# Minibinder design against ribosomal protein L7AE

The target is the large-subunit ribosomal protein L7AE from Bacillales incertae sedis.

Target sequence: MAYDELRRASRRIVGAKAVRRALEAGGVRLVVVARDAEEHVIAPIVALARRTGVPIELVDSMVELGRASGIDVGASVVALPREEE

Starting binder sequence: NNMLNMTKEELYEFMKQLYEEAQKIGDDEIRENILDDMIDNLKGLIPKAKKAKKKAKKKKKKKELEELIIVAERYYRRFQRLKRRVRRRLRRRR

Predicted starting complex, target first:
Amino acid sequence: MAYDELRRASRRIVGAKAVRRALEAGGVRLVVVARDAEEHVIAPIVALARRTGVPIELVDSMVELGRASGIDVGASVVALPREEE
Amino acid sequence: NNMLNMTKEELYEFMKQLYEEAQKIGDDEIRENILDDMIDNLKGLIPKAKKAKKKAKKKKKKKELEELIIVAERYYRRFQRLKRRVRRRLRRRR
Repeated sequence: MAYDELRRASRRIVGAKAVRRALEAGGVRLVVVARDAEEHVIAPIVALARRTGVPIELVDSMVELGRASGIDVGASVVALPREEE
Repeated sequence: NNMLNMTKEELYEFMKQLYEEAQKIGDDEIRENILDDMIDNLKGLIPKAKKAKKKAKKKKKKKELEELIIVAERYYRRFQRLKRRVRRRLRRRR
């Protein structure tokens, strides 16, 4: 479940621009998007994650995503980096 | 539900909360990322709301959308101003 993964992670990539860059670099194991974010913000991220085979999970709101990510502010997109070690 | 379906009061409370929380973030790099997200969300919402207002047939619906646009544009400018302050701080540290 996305919230458990977000809580357990030691590092998080926050924000659509930062997540897009991380996906392009190939170091992402999970993308979480907020259902209430504007489509033009999340659609490029979803498309890129699909092209690169990275799983996508949805959460209900930007407020919940931010809170679950430990930043106490809304976020549209959060990603979890691969833990190669 | 997307922000276009919100009333102006719902959007105001949502944007106000996000703005206040963004001011409390201690990490300026994370704060800039969040502000970019919020700015980009409003960049999507505002043209959609304007297009919907142009197409609306009822005067009441046009007024509701105009009020929503006013709130969205207000917060777009507020987030941009906060982002500029954050960017100035980040440049000084680097």

All structures and binding outcomes here are computed predictions, with no affinity measurements behind them.

## 1. Glu21Ile

Glu21, in the binder's first helix, rests against target loop residues Asp72 and Val73. Changed to Ile, it gives a variant that underperforms the starting design in silico by a wide margin. No reliable binding mode is predicted, so new contacts cannot be assigned. A short, branched hydrocarbon may suit this partly polar loop less well than a flexible polar side chain.

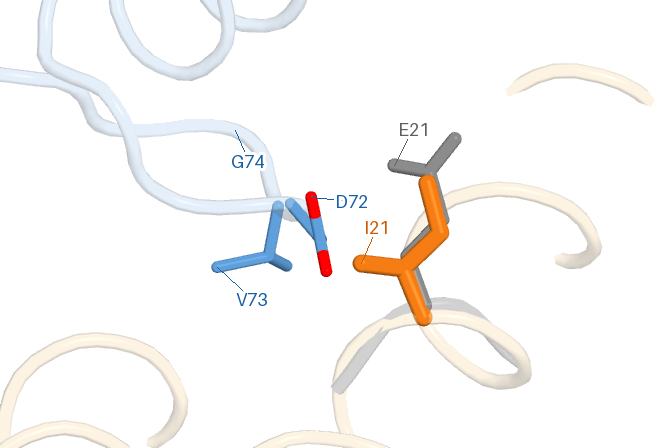
Glu21Ile beside target Asp72, Val73 and Gly74, with the old side chain gray, the new one orange and target residues blue. The close-ups each come from a single predicted structure, whose polar contacts are dashed; only those that persist from model to model count as bonds in the text.

## 2. Phe14Asp, Ile34Leu, Asp37Asn, Leu90Arg

Binder Phe14 lies against target Met62 and Val63, and Ile34, in the second helix, against target Val14, Val73 and Ala75. Binder Asp37 touches target Gly15 and Ser76 and hydrogen-bonds to the backbone of target Ala16 and Ser76. Leu90, in the third helix, has no lasting target contact.

Mutated together, they badly underperform in silico, leaving the binder's placement uncertain. Putting a charge against a hydrophobic patch and neutralizing Asp37 are both plausible causes.

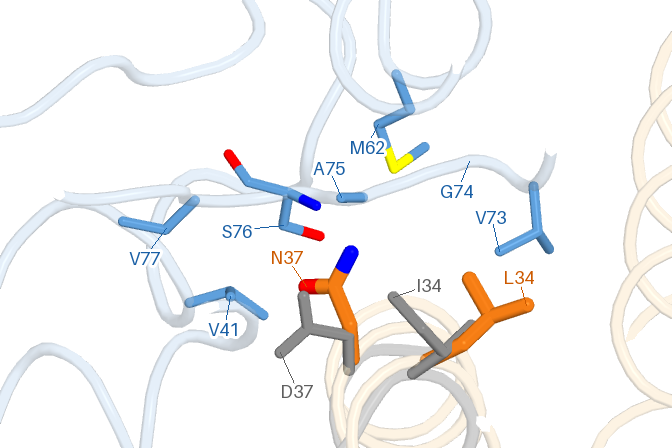
Ile34Leu and Asp37Asn, overlaid on the earlier design's pose, near target Val41, Met62 and Val73 through Val77.

## 3. Asn1Gly, Phe14Gln, Asp37Ser, Lys43Arg

Alongside binder Phe14 and Asp37, this variant changes Asn1 and Lys43, which only graze target Asp36 and His40, respectively. It also underperforms heavily in silico, with no dependable complex. Loss of the aromatic ring or the carboxylate could be responsible, but their effects cannot be separated here.

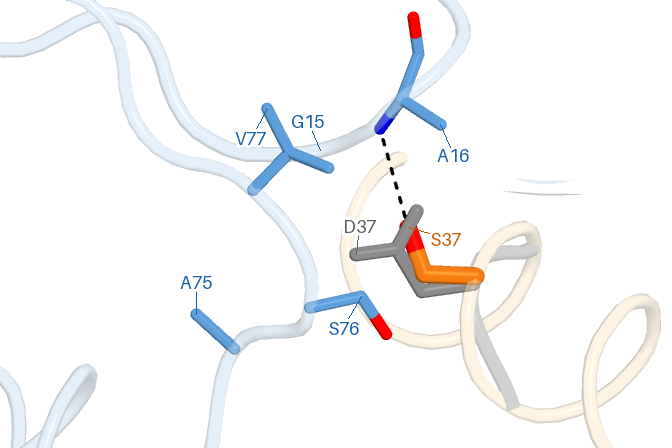
Asp37Ser near target Gly15, Ala16, Ala75, Ser76 and Val77.

## 4. Asp37Gln

Here the only mutation is at binder Asp37, the partner of the target's Ala16 and Ser76 backbone. In silico, Gln drastically underperforms Asp, and the docking becomes unreliable. Backbone NH groups are good partners for a carboxylate, and a longer, neutral amide probably cannot match its charge and geometry. This position alone might account for the previous two results.

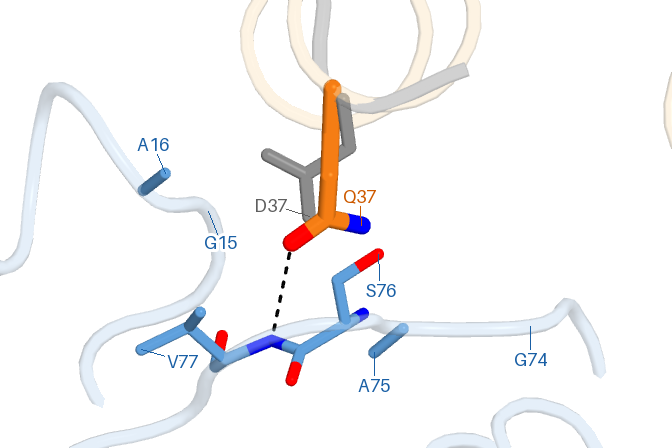
Asp37Gln near target Gly15, Ala16 and Gly74 through Val77.

## 5. Phe14Tyr, Glu21Gln

Both mutations lie in the binder's first helix, where Phe14 covers target Met62 and Val63 and Glu21 meets target Asp72 and Val73. The pair outperforms the starting design in silico and becomes the running best.

Tyr14 retains the hydrophobic contacts and hydrogen-bonds to target Asp36 and the Met62 backbone. Gln21 keeps its neighbors and adds a hydrogen bond to the target's Gly74 backbone. Binder Gln17 and Leu18 now reach target Val63, and binder Met38 reaches target Met62. Adding polar partners while preserving side-chain shape may be what helps, though neither mutation can be credited alone.

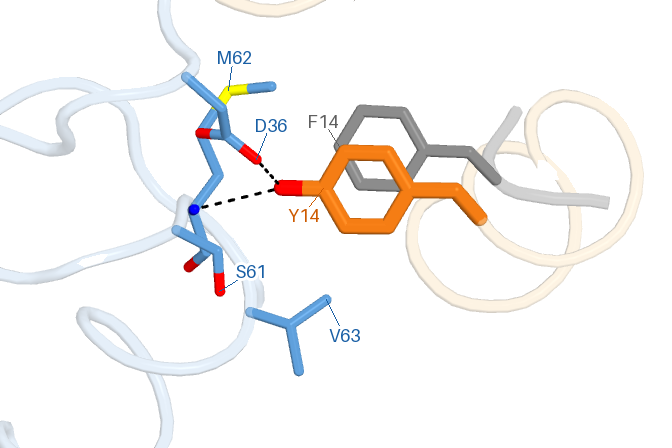
Phe14Tyr near target Asp36, Ser61, Met62 and Val63.

## 6. Tyr14Phe, Leu18Phe, Gln21His, Met38Ser

Binder Tyr14 and Gln21 make the contacts just described. Leu18 sits against target Met62, Val63 and Gly74, and binder Met38 against target Met62. This variant greatly underperforms the running best in silico and has no trustworthy pose. The starting design docks with Phe14, so suspicion falls more on crowding by the new rings at 18 and 21, or a gap left by Ser38.

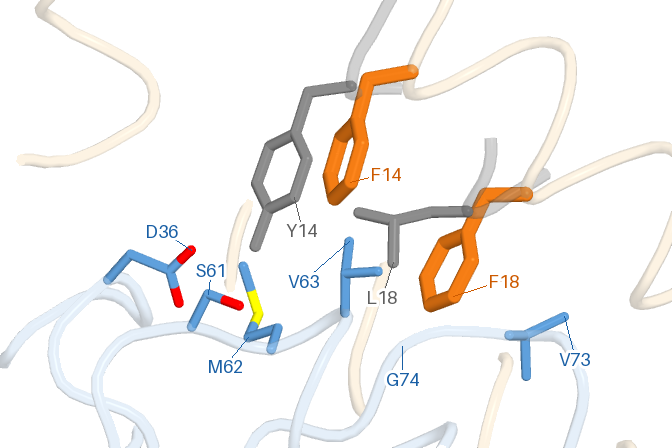
Tyr14Phe and Leu18Phe near target Asp36, Ser61, Met62, Val63, Val73 and Gly74.

## 7. Met3Arg, Lys48Arg

Met3, in the binder's N-terminal loop, contacts target Met62, while binder Lys48 forms a salt bridge with target Glu38. With Arg at both positions, the variant performs about as well as the running best in silico and is not kept.

Arg48 preserves the salt bridge. Arg3 pairs with target Asp36, but binder Tyr14 loses its hydrogen bonds to that residue and to target Met62. The gains and losses may simply cancel.

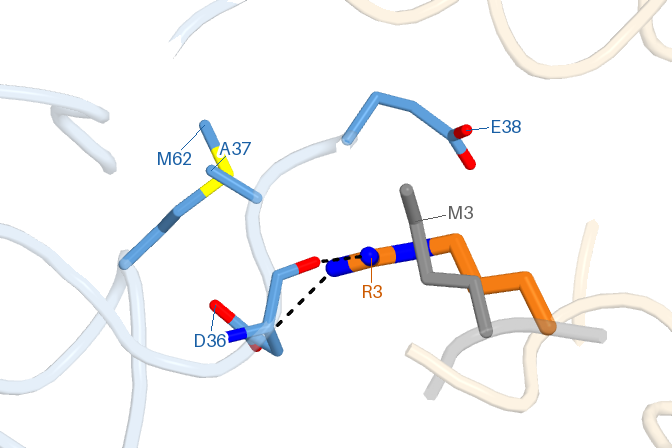
Met3Arg near target Asp36, Ala37, Glu38 and Met62.

## 8. Ile25Thr, Asp36Pro, Asn41Leu, Gly44Leu

Binder Ile25, in a loop, touches target Val73, and binder Asp36 forms a salt bridge with target Lys17. Binder Asn41 nestles against target Ala37, Glu38 and Met62, hydrogen-bonding to target Ser76 and the Glu38 backbone. Binder Gly44 skims target Glu38 and His40.

The combination underperforms in silico, and its binding mode is unresolved. Proline could distort the second helix, and Leu41 cannot make side-chain hydrogen bonds, but no single cause is isolated.

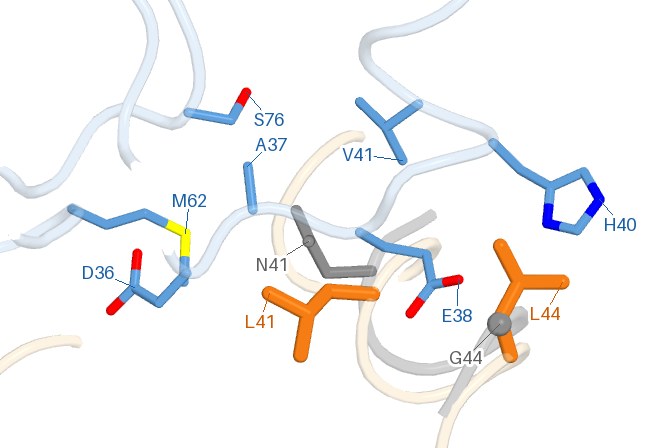
Asn41Leu and Gly44Leu near target Asp36, Ala37, Glu38, His40, Val41, Met62 and Ser76.

## 9. Asn33Asp, Asn41Leu

Binder Asn33 hydrogen-bonds to the backbone of target Val14, while Asn41 links target Glu38 and Ser76. Replacing both amides makes the design severely underperform in silico, without a credible pose. Neither Asp nor Leu normally donates a side-chain hydrogen bond, which may leave target backbone carbonyls without partners.

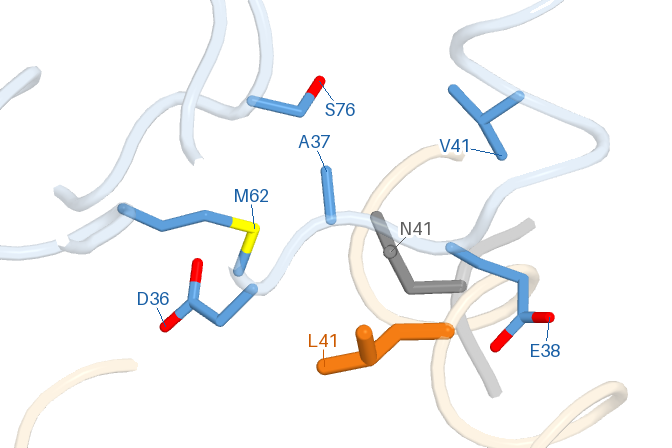
Asn41Leu near target Asp36, Ala37, Glu38, Val41, Met62 and Ser76.

## 10. Met38Gln

Met38, next to Asp37 in the binder's second helix, leans on target Met62. Gln in its place outperforms the running best in silico by a large margin and is carried forward.

Gln38 only brushes target Met62, Gly74 and Ser76. Binder Asp37 settles against target Ala16 but loses its bond to the target's Ser76 backbone, and the salt bridge from binder Asp36 to target Lys17 disappears. These contacts do not explain so large a gain. A neutral amide may be more comfortable than Met beside the target loop's exposed backbone.

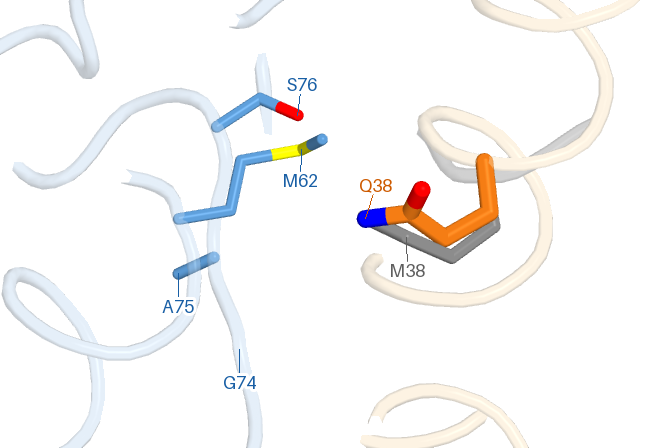
Met38Gln near target Met62, Gly74, Ala75 and Ser76.

## 11. Asn2Leu, Ala22Ser, Gln38Glu

All three binder residues make only light contact: Asn2 with target Glu38, Ala22 with target Val73, and Gln38 with target Met62, Gly74 and Ser76. In silico, the variant underperforms by a long way.

Leu2 meets target Asp36, Ser22 has no stable contact, and Glu38 just reaches target Gly74. Binder Tyr14 loses its hydrogen bonds to the target, although binder Asp36 regains its salt bridge. A second carboxylate beside binder Asp37 may be costly to bury, but the other mutations could contribute.

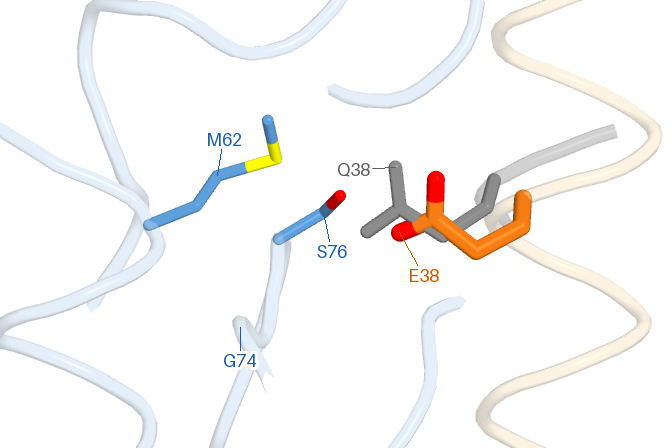
Gln38Glu near target Met62, Gly74 and Ser76.

## 12. Ile25Asn, Asn33Leu, Leu45Tyr

Binder Ile25 covers target Val73, Asn33 bonds to the target's Val14 backbone, and Leu45 lies at the fringe, near target Glu38. The mutations strongly underperform in silico, and no convincing complex emerges. Losing hydrophobic cover at 25 or the amide at 33 would each be consistent with variants 8 and 9.

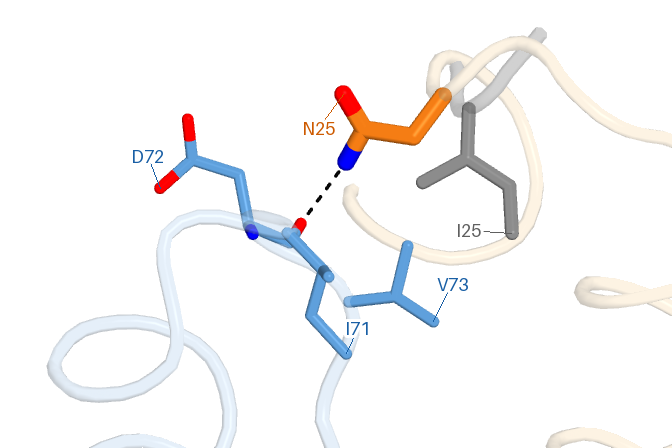
Ile25Asn near target Ile71, Asp72 and Val73.

## 13. Leu18Gln, Ile34Val, Asp36Gln

Binder Leu18 contacts target Met62 and Gly74, Ile34 contacts target Val14, Val73 and Ala75, and binder Asp36 has little contact with target Lys17. This set outperforms the running best in silico and replaces it.

Gln18 lies against target Val73 and hydrogen-bonds to the Gly74 backbone. Val34 keeps only target Val73, and Gln36 runs alongside target Lys17. Binder Asp37 bonds to both the backbone and side chain of target Ser76, and binder Asn33 reaches target Ala18. Better polar pairing with the target loop may explain the shared gain. Binder Tyr14 loses its hydrogen bonds to the target here too, so they appear dispensable.

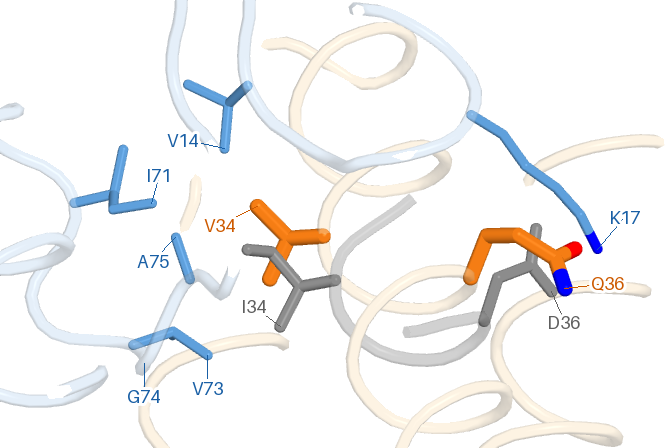
Ile34Val and Asp36Gln near target Val14, Lys17, Ile71, Val73, Gly74 and Ala75.

## 14. Asp37Tyr, Leu45Lys, Lys48Glu

Binder Asp37 bonds to target Ala16 and Ser76, while Leu45 grazes target Glu38 and Lys48 forms a salt bridge with it. The variant sharply underperforms in silico and cannot be placed reliably. Tyr probably does not fit the small polar site, and Glu48 would face a like charge.

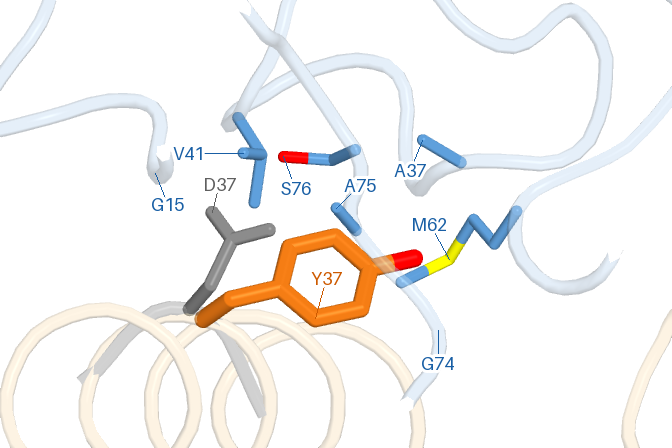
Asp37Tyr, overlaid on the earlier design's pose, near target Gly15, Ala37, Val41, Met62 and Gly74 through Ser76.

## 15. Leu45Phe

Binder Leu45 has only marginal contact with target Glu38. Phe matches it in silico, and the running best stands. The ring makes the same faint contact, suggesting that this edge offers little surface for a larger hydrophobic group.

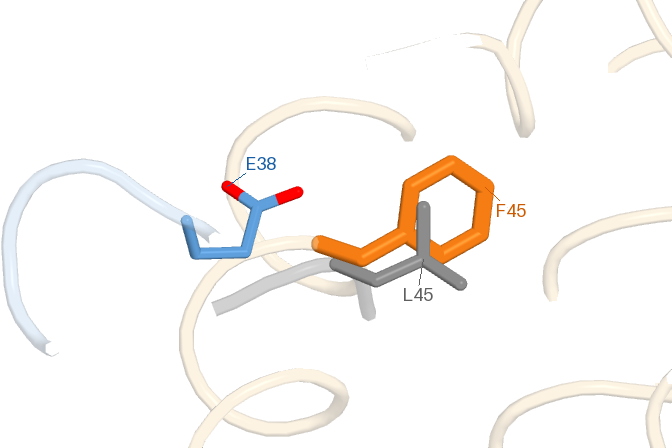
Leu45Phe near target Glu38.

## 16. Asn1Met, Arg85Lys

Binder Asn1 brushes target Asp36, and Arg85, in the third helix, has no persistent target contact. In silico the result is essentially a tie, and neither mutation is retained. Met1 hydrogen-bonds to target Asp36 through its own backbone, while Lys85 stays out of contact. A bond from a flexible terminus may be worth little.

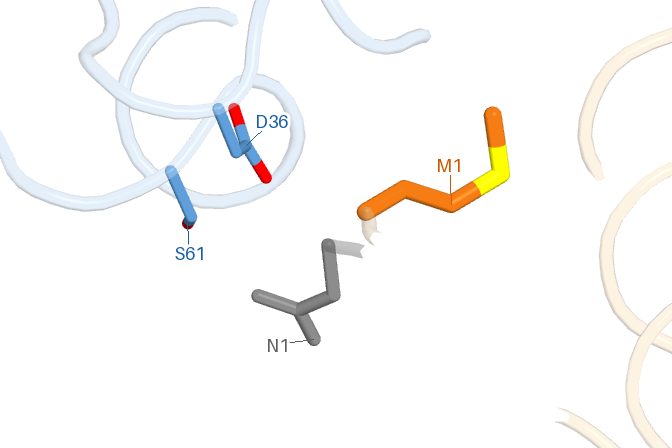
Asn1Met near target Asp36 and Ser61.

## 17. Gln21Glu, Leu45Phe

Binder Gln21 now rests on target Asp72, and Leu45 remains near target Glu38. The variant runs level with the running best in silico and is set aside. Phe45 stays peripheral, and Glu21 keeps its contact despite the neighboring like charge. Position 21 thus seems to tolerate either long polar side chain.

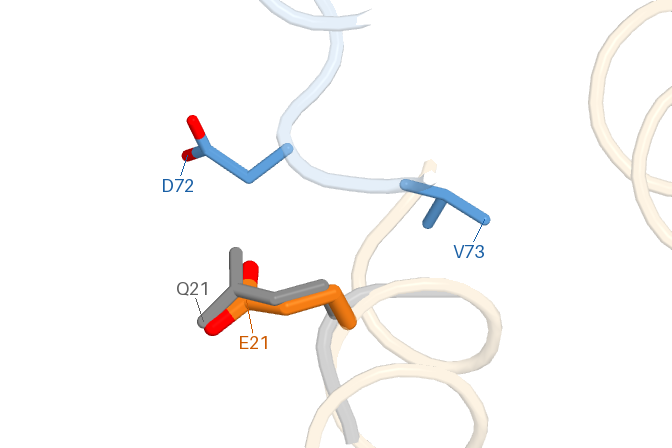
Gln21Glu near target Asp72 and Val73.

## 18. Asn1Met, Asn2Pro, Ile30Leu, Gly44Ala

Binder Asn1 lightly touches target Asp36, Asn2 and Ile30 have no regular target contacts, and Gly44 skims target Glu38 and His40. Together the mutations outperform the running best in silico and are kept.

Met1 again bonds through its backbone to target Asp36, which Pro2 now also contacts. Leu30 reaches target Val14, and Ala44 meets target Glu38. Binder Tyr14 and Asn41 gain contact with target Val63 and Val41, respectively, while binder Asp40 loses its backbone bond to target His40. Snugger edges and the helix preference of Ala over Gly may both help. Met1 brought no gain in variant 16, so the other three are likelier contributors.

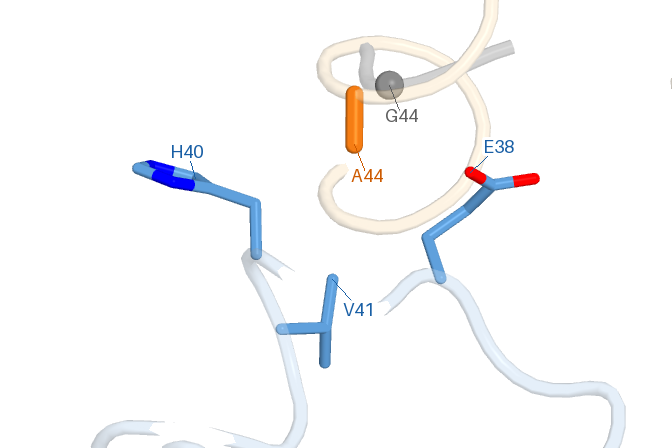
Gly44Ala near target Glu38, His40 and Val41.

## Final design

Variant 18 is the overall best, combining the mutations of variants 5, 10, 13 and 18. It far outperforms the starting design in silico, and its interface is predicted with confidence.

Final binder sequence: MPMLNMTKEELYEYMKQQYEQAQKIGDDELRENVLQDQIDNLKALIPKAKKAKKKAKKKKKKKELEELIIVAERYYRRFQRLKRRVRRRLRRRR

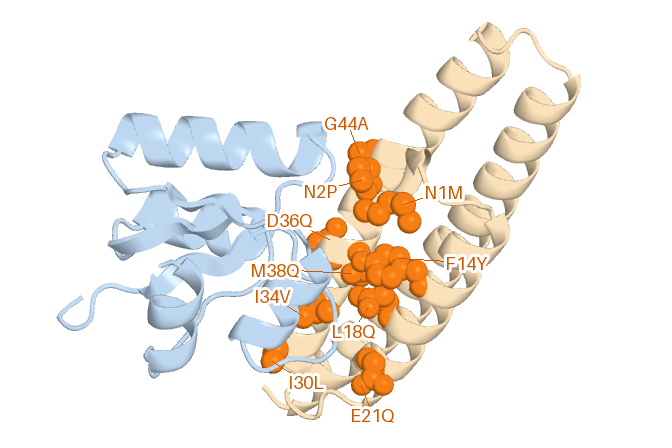
The final complex, with the target pale blue, the binder pale orange and side chains that differ from the start as orange spheres.

## What this target wants from a binder

The predictions favor a polar center on the binder's second helix. Asp37 bonds to target Ala16 and Ser76, and every variant replacing it fares much worse, including Gln alone. Asn41 bonds to the target's Glu38 backbone. It and Asn33 look worth keeping, although both are only changed alongside other residues.

Beside the target's Val73 and Gly74, neutral amides are favored. Binder Gln18 and Gln38 both hydrogen-bond to the Gly74 backbone in the final model, and Met38Gln is the clearest single gain. Binder position 21 accepts Gln or Glu, but not Ile.

Around this center, the models favor an aromatic residue at binder position 14 against target Val63, and modest hydrophobic side chains at 30 and 34 against target Val14 and Val73. At the rim, small Ala44 and a positive residue at 48 suit target Glu38, while binder Gln36 and Asp40 meet target Lys17.

The predictions argue against replacing Asp37 and, less directly, against an acid at binder position 38, Leu at 41, a nonaromatic polar residue at 14 or proline within the second helix. Extra bulk at 45 brings no predicted benefit.